Designing a minibinder against Nodulation protein L

The target is Nodulation protein L, with this sequence: MPLKPLMRIHDPESLARGEREFSAEFRAMSQRVLRATELTSRLNVLPFEDEAGKAALFEQLFGQPLPKRVTIYPPFYTDHGLRLELAERVFINQGCTFLDYAGIRLGAGVMVGPKATFITMSHPVDPGERRLYLTGAPIEVEENVWIGAGATLLPGVRIGRDAVIAAGAVVADDVPAASLVAGPKAAVLRQW

The starting binder has 64 residues: GSDDDDPNKIKIKVNDDYTIIARKTVDEYTIKVRDKKGWIAEVQEADDIEELIKKLESLIEELQ

Structure prediction before any mutation:
Amino acid sequence: MPLKPLMRIHDPESLARGEREFSAEFRAMSQRVLRATELTSRLNVLPFEDEAGKAALFEQLFGQPLPKRVTIYPPFYTDHGLRLELAERVFINQGCTFLDYAGIRLGAGVMVGPKATFITMSHPVDPGERRLYLTGAPIEVEENVWIGAGATLLPGVRIGRDAVIAAGAVVADDVPAASLVAGPKAAVLRQW
Amino acid sequence: GSDDDDPNKIKIKVNDDYTIIARKTVDEYTIKVRDKKGWIAEVQEADDIEELIKKLESLIEELQ
Repeated sequence: MPLKPLMRIHDPESLARGEREFSAEFRAMSQRVLRATELTSRLNVLPFEDEAGKAALFEQLFGQPLPKRVTIYPPFYTDHGLRLELAERVFINQGCTFLDYAGIRLGAGVMVGPKATFITMSHPVDPGERRLYLTGAPIEVEENVWIGAGATLLPGVRIGRDAVIAAGAVVADDVPAASLVAGPKAAVLRQW
Repeated sequence: GSDDDDPNKIKIKVNDDYTIIARKTVDEYTIKVRDKKGWIAEVQEADDIEELIKKLESLIEELQ
């Protein structure tokens, strides 16, 4: 199923005149992307022990202090940050990326392996529409989910309580509670 | 509790469908609108108190 349109890239009145000025909403999102990128660039070069510096940068990225007992190991990446919500006891390992414009919620006790990627925005697949608007849908991860290293969660998925996402999996559909999902496993193709 | 006593936080319940949370952060103000399911429906940023007030007034009118 194609994702729903969320944001026009161009101003409709401009398009009616045969022009391609950006919409106000797209300009605002673009400014936030630049701000989030500036903040993460500073976060990711701080000495690890600089707890006060990290806390201040996370507060600016999320628009609020981190919840109690949340741990995030840098490097951390987001193109927005203000729509990423973390419940208590969430753990995020190194190198994770959150493209959270359409909303991401991580429930209590969620553990995220290194280099996991969460994507809530996309483009239309139709080449004629690809640059006209953005599509997207939120990601919801219920409590006590374990997301394996290098997993990718696509727009609109809901991950049920206690589920496990195996390393490297690409999750395009909802995952039932208390389930293990995995992508293709490695196989021996040659020995020597 | 202690989060409701935060001097950097303002909470405005607009109606049964929307609540606005505004916070002063290190160098700006952040505004988040929550819907009744708890999702963040809108985010805005303001550089100073005057801009914050204008944006809050506009949001309250829009969301009613």

The site on the target runs from the helical residues Glu59, Gln60 and Phe62 through a loop of Gly63, Gln64 and Pro65. It also takes in target Arg32, Leu82, Arg83 and Glu85, and a patch around Ile104, Arg105 and Pro138. Nothing here is measured: structures and binding outcomes alike come from a model. Each variant is made from the best design so far, the incumbent, and compared with it.

Does the R34Y/K37E/E62K variant hold the target more tightly? Binder Arg34 forms a salt bridge with target Glu85, Lys37 hydrogen-bonds through its backbone to target Arg105, and helical Glu62 makes no lasting contact.

Prediction: seemingly yes, and it becomes the incumbent. Tyr34 both hydrogen-bonds to and rests against target Glu85, which now pairs with binder Lys32. Glu37 keeps the backbone bond, and Lys62 stays off the interface. Tyrosine may free the carboxylate for lysine, although no substitution is tested alone.

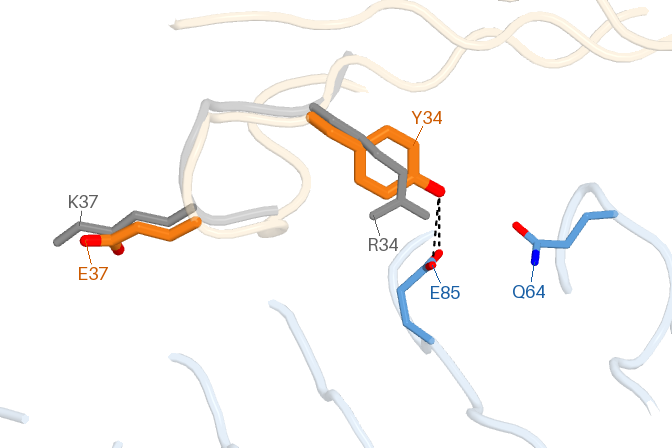
R34Y/K37E with target Gln64 and Glu85, showing old side chains in gray, new ones in orange and target residues in blue. The close-ups each come from a single predicted structure, whose polar contacts are dashed; the text counts only contacts that most of the models share.

What does T25I/T30V/A41P do to the interaction? On neighbouring binder strands, Thr25 touches target Glu59 and Gly63, and Thr30 touches Gly63. In a binder loop, Ala41 grazes target Arg83.

Prediction: it tightens the interaction, and all three substitutions carry forward. Ile25 additionally reaches target Gln60 and Gln64, Val30 shares target Gly63 with binder Lys32, and the Pro41 backbone bonds to target Arg83. Better nonpolar coverage and a stiffer loop could both contribute.

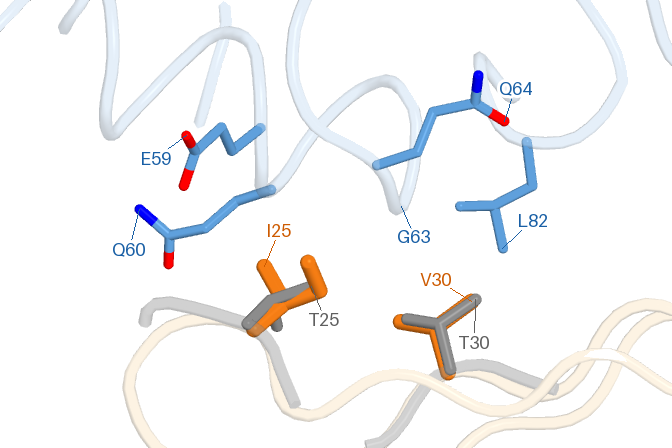
T25I/T30V with target Glu59, Gln60, Gly63, Gln64 and Leu82.

Does D47S/L56I improve binding, or is it a liability? Binder Asp47, in a loop, and Leu56, in the helix, lack steady target contacts.

Prediction: neither; it is neutral, and the incumbent stays. The replacements do not engage the target either, which probably explains the result.

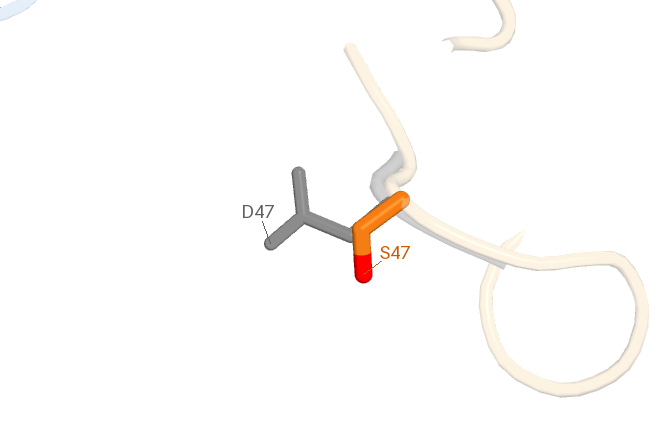
D47S, with no target residue near enough to draw.

How does I25V/E37K affect the thermodynamic favourability of binding? Binder Ile25 covers target Glu59, Gln60, Gly63 and Gln64, while the Glu37 backbone bonds to target Arg105.

Prediction: it is essentially unaffected, so the incumbent remains. Val25 gives up target Gln64 and binder Lys32 leaves target Gly63, but a smaller branched side chain apparently suffices. Lys37 keeps the backbone bond, which seems indifferent to side-chain charge.

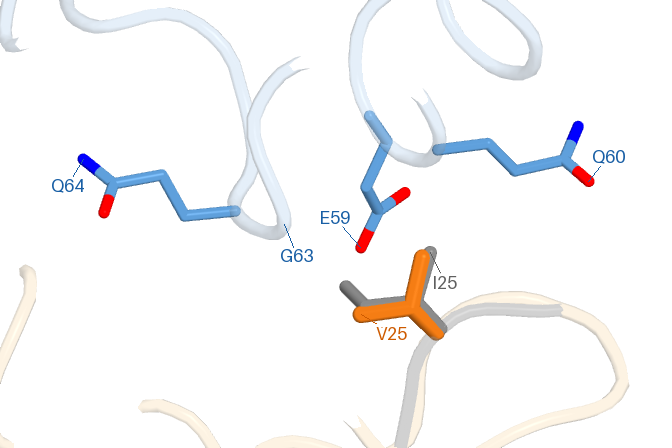
I25V with target Glu59, Gln60, Gly63 and Gln64.

Before I25Y/G38W/P41D goes on an order sheet, does it hurt binding? Binder Ile25 sits where the target helix meets its loop, and the Gly38 and Pro41 backbones bond to target Arg105 and Arg83, respectively.

Prediction: yes, binding suffers greatly, and the variant is dropped. Tyr25 gains a hydrogen bond to the target Gln64 backbone, but Trp38 and Asp41 lose their backbone bonds, and binder Trp39 leaves target Ile104. A distorted binder loop plausibly outweighs the gains.

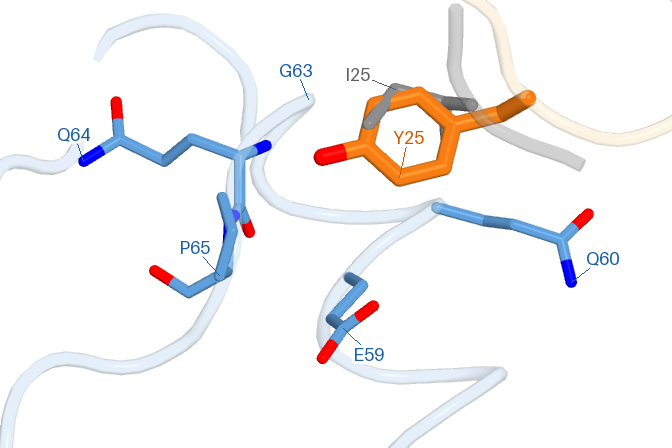
I25Y with target Glu59, Gln60, Gly63, Gln64 and Pro65.

Does I25L/G38Y/P41W make the association less stable? The same binder residues change, with the same packing and backbone bonds in play.

Prediction: yes, it becomes less stable, and the incumbent stands. Leu25 reaches only target Glu59 and Gly63, and Trp41 merely brushes target Arg83. Tyr38 keeps its backbone bond, so that bond does not require glycine. Thinner packing and the loss of proline may share the blame.

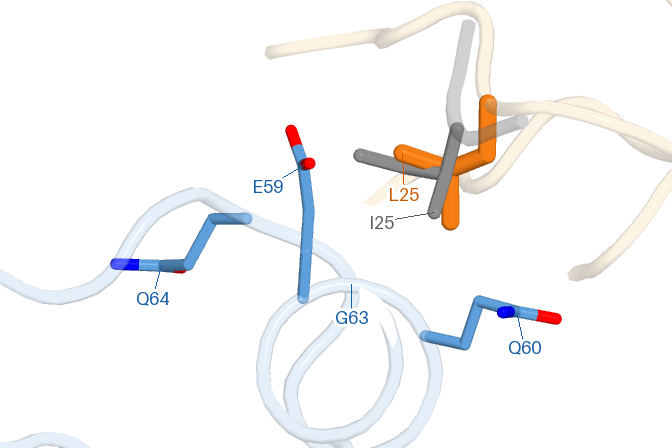
I25L with target Glu59, Gln60, Gly63 and Gln64.

Does the I25E/I40Y variant grip more tightly? Binder Ile25 lies against the target's Glu59 patch. Binder Ile40 rests on target Arg83 and Glu85, with a backbone bond to Arg83.

Prediction: seemingly not; its grip loosens sharply, and it is discarded. Glu25 puts negative charge beside target Glu59, while Tyr40 loses the old contacts and only skims target Ile104 in a shifted pose. Repulsion and ring bulk are both plausible causes.

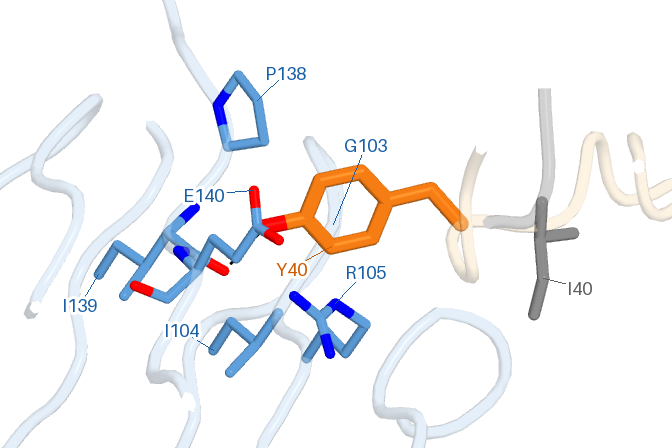
I40Y, with the old binder overlaid on the new pose, near target Ile104, Arg105 and Pro138.

What does I25A/G38A/E45D do to the interaction? Binder Ile25 covers the target's Glu59 patch, Gly38 bonds to target Arg105, and Glu45, on the fourth strand, pairs with target Arg32 and touches Leu82.

Prediction: it loosens the interaction drastically, so nothing carries forward. No reliable bound arrangement emerges, leaving no contacts to explain why. The shortened side chains may fall short of their partners.

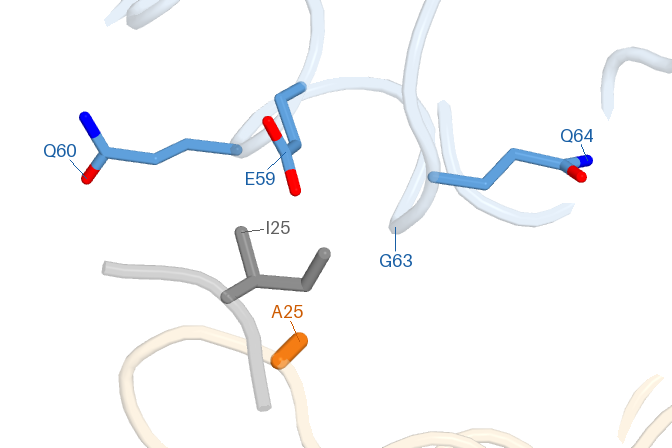
I25A with target Glu59, Gln60, Gly63 and Gln64.

Is R23A/K32Q/Y34F an improvement or a liability? Binder Arg23 touches target Gln64, and Tyr34 bonds to target Glu85. Lys32, on the third strand, bonds to the target's Phe62 and Leu82 backbones, Gln64 and Glu85.

Prediction: it is a severe liability, and the incumbent stays. The model cannot place this binder with confidence. Removing the lysine charge and tyrosine hydroxyl may dismantle a polar network, though the separate effects are unknown.

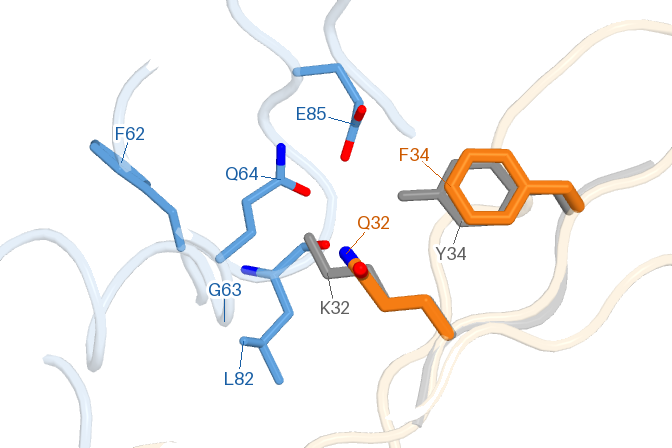
K32Q/Y34F, overlaid on the earlier pose, with target Phe62, Gln64, Leu82 and Glu85.

How does W39M/V43M affect the favourability of binding? From the binder loop, Trp39 spans target Gly103, Ile104, Arg105, Pro138 and Glu140. On the fourth strand, Val43 touches target Leu82 and Arg83.

Prediction: it goes down steeply, and the variant is set aside. Both methionines keep those partners, and Met43 adds target His80, yet binder Gly38 and Pro41 lose their backbone bonds. Flexible side chains may reach the same neighbours without holding the loop in place.

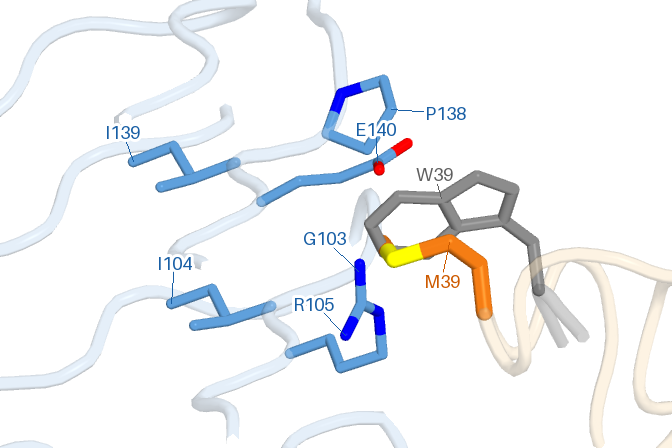
W39M with target Gly103, Ile104, Arg105, Pro138 and Glu140.

If we were to order R23W/V26A, would binding suffer? Binder Arg23, on the second strand, leans on target Gln64, and Val26, in the following loop, touches target Gln60.

Prediction: no, it actually helps, and this variant becomes the incumbent. Trp23 covers target Gln64 and Pro65, while Ala26 still reaches target Gln60. Binder Tyr34 gains a bond to target Gln64, though Glu45 leaves target Leu82. Aromatic rings often pack well against proline, a plausible explanation here.

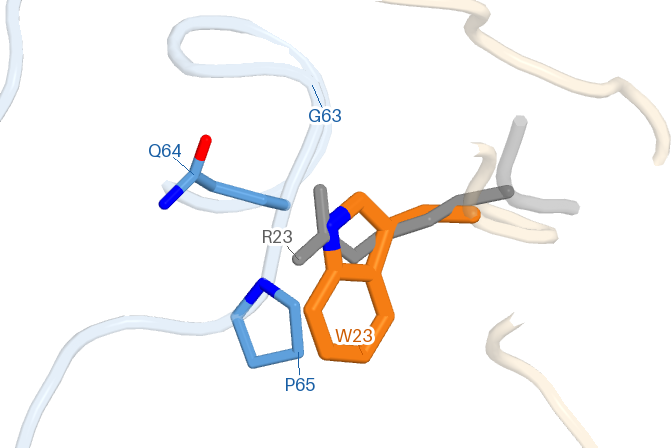
R23W with target Gly63, Gln64 and Pro65.

Does A26V/E42I destabilize the association? Binder Ala26 touches target Gln60, and Glu42 hardly reaches target Arg83.

Prediction: no, stability is about the same, and the incumbent remains. The contacts are unchanged. Since valine returns without evident cost, Trp23 probably accounts for the preceding gain.

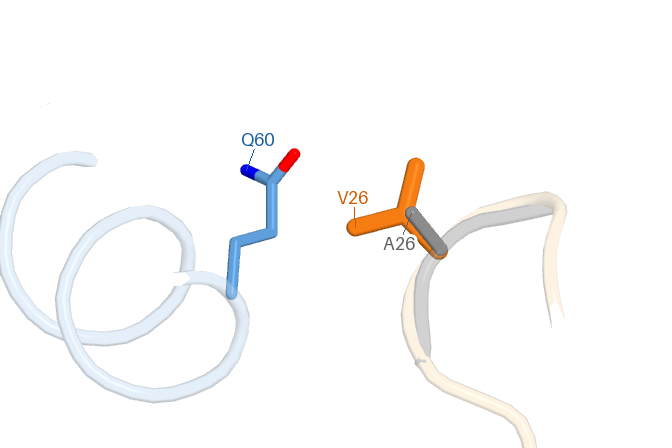
A26V with target Gln60.

Does the W23Y/K32M/E37Q variant hold on more tightly? Binder Trp23 covers target Gln64 and Pro65, Lys32 makes its hydrogen bonds and its salt bridge to target Glu85, and the Glu37 backbone bonds to target Arg105.

Prediction: seemingly not; its grip loosens greatly, and it is dropped. No dependable pose is found. Methionine resembles lysine in length but lacks its charged, hydrogen-donating tip, making K32M a likely but unproven cause.

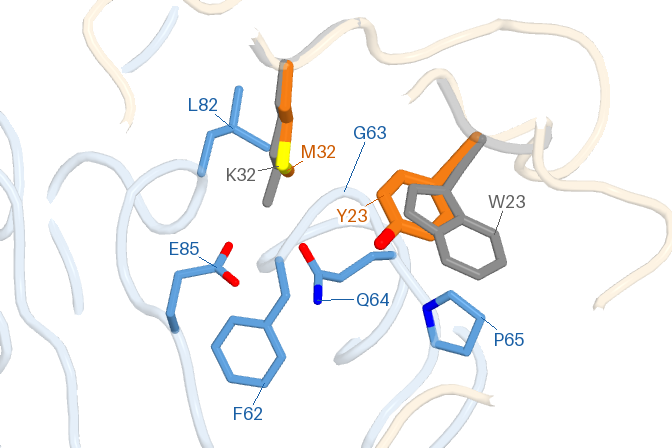
K32M/W23Y, overlaid on the earlier pose, with target Phe62, Gln64, Pro65, Leu82 and Glu85.

What does I40M/V43I do to the interaction? Binder Ile40 rests on target Arg83 and Glu85, and Val43 on target Leu82 and Arg83.

Prediction: nothing notable; the interaction holds, as does the incumbent. Both replacements preserve their contacts, suggesting some latitude among aliphatic side chains. Binder Pro41 loses its backbone bond, which therefore seems dispensable.

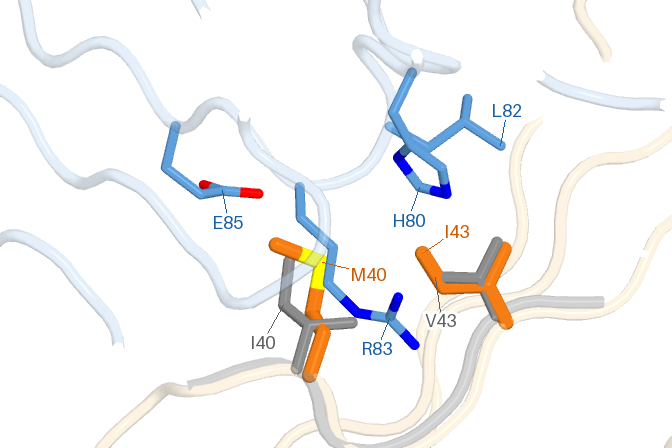
I40M/V43I with target His80, Leu82, Arg83 and Glu85.

Does W23Y/K32L/W39Q improve binding, or is it a liability? Binder Trp23 lies on target Gln64 and Pro65, Lys32 links target Phe62, Gln64, Leu82 and Glu85, and Trp39 covers the target's Ile104 patch.

Prediction: it is a major liability and is not kept. The binder's placement is too uncertain to read contacts. Losing both the lysine's bonds and broad aromatic packing could explain it.

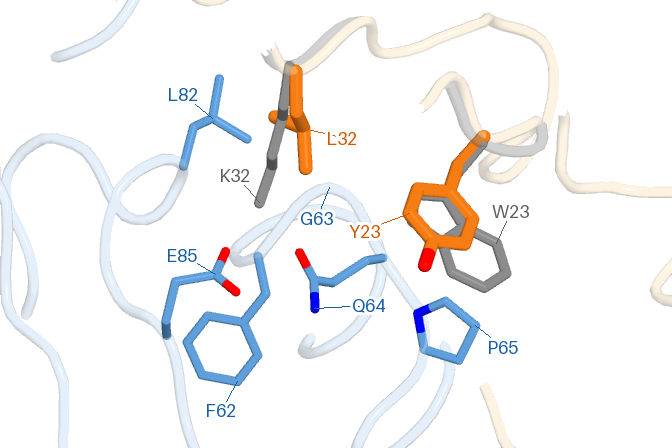
K32L/W23Y, overlaid on the earlier pose, with target Phe62, Gln64, Pro65, Leu82 and Glu85.

How does the favourability of binding respond to A26L/I40F/E42L? Binder Ala26 touches target Gln60, Ile40 engages target Arg83 and Glu85, and Glu42 grazes target Arg83.

Prediction: it falls sharply, and the incumbent stays. Leu26 keeps its contact, and Leu42 has no steady partner. Phe40 adds target Arg105 but loses the backbone bond to Arg83, while binder Trp39 slips off target Ile104. As with tyrosine, a ring here may displace the loop.

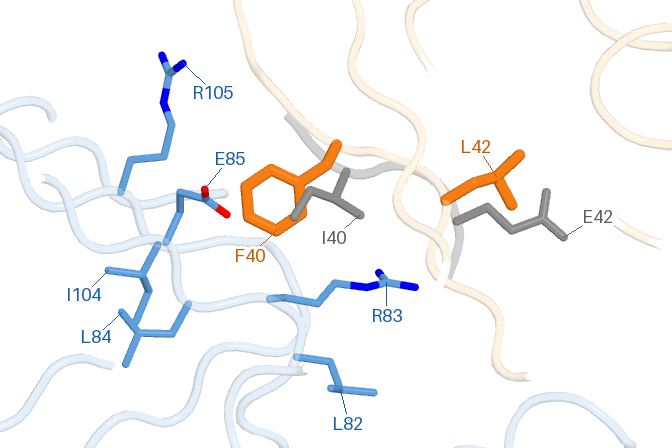
I40F/E42L with target Arg83, Glu85, Ile104 and Arg105.

The best design overall carries R23W/T25I/V26A/T30V/R34Y/K37E/A41P/E62K and is predicted to bind far better than the start, with a confidently modelled interface.

Its sequence is: GSDDDDPNKIKIKVNDDYTIIAWKIADEYVIKVYDKEGWIPEVQEADDIEELIKKLESLIEKLQ

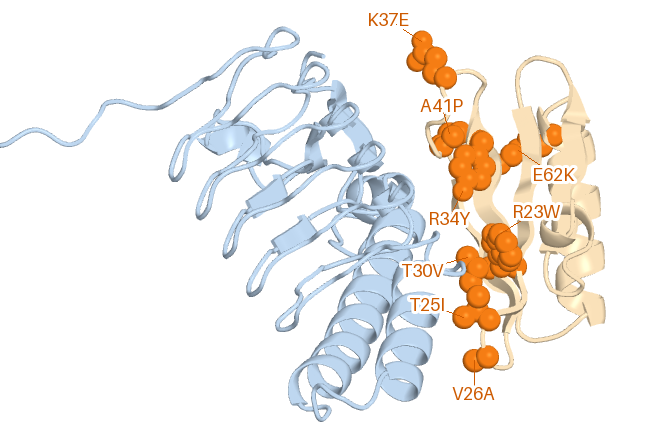
The final complex, with the target pale blue, the binder pale orange and side chains that differ from the start as orange spheres.

So what does this target want? The predictions favour a polar centre, with binder Lys32 bonding to target backbone, Gln64 and Glu85, supported by binder Tyr34. Around it they favour broad rings, Trp23 over target Pro65 and Trp39 over the target's Ile104 patch, with binder Glu45 facing target Arg32. Aliphatic side chains complete the preferred binder surface: isoleucine or valine at 25 and 43, valine at 30, and isoleucine or methionine at 40, in a loop that keeps Gly38 and Pro41. Binder positions 26 and 37 appear more forgiving.

The predictions disfavour replacing binder Lys32 or Trp39, placing an acid beside target Glu59, and putting aromatic rings at binder positions 38, 40 or 41. Because the substitutions come in groups, each of these preferences remains an inference.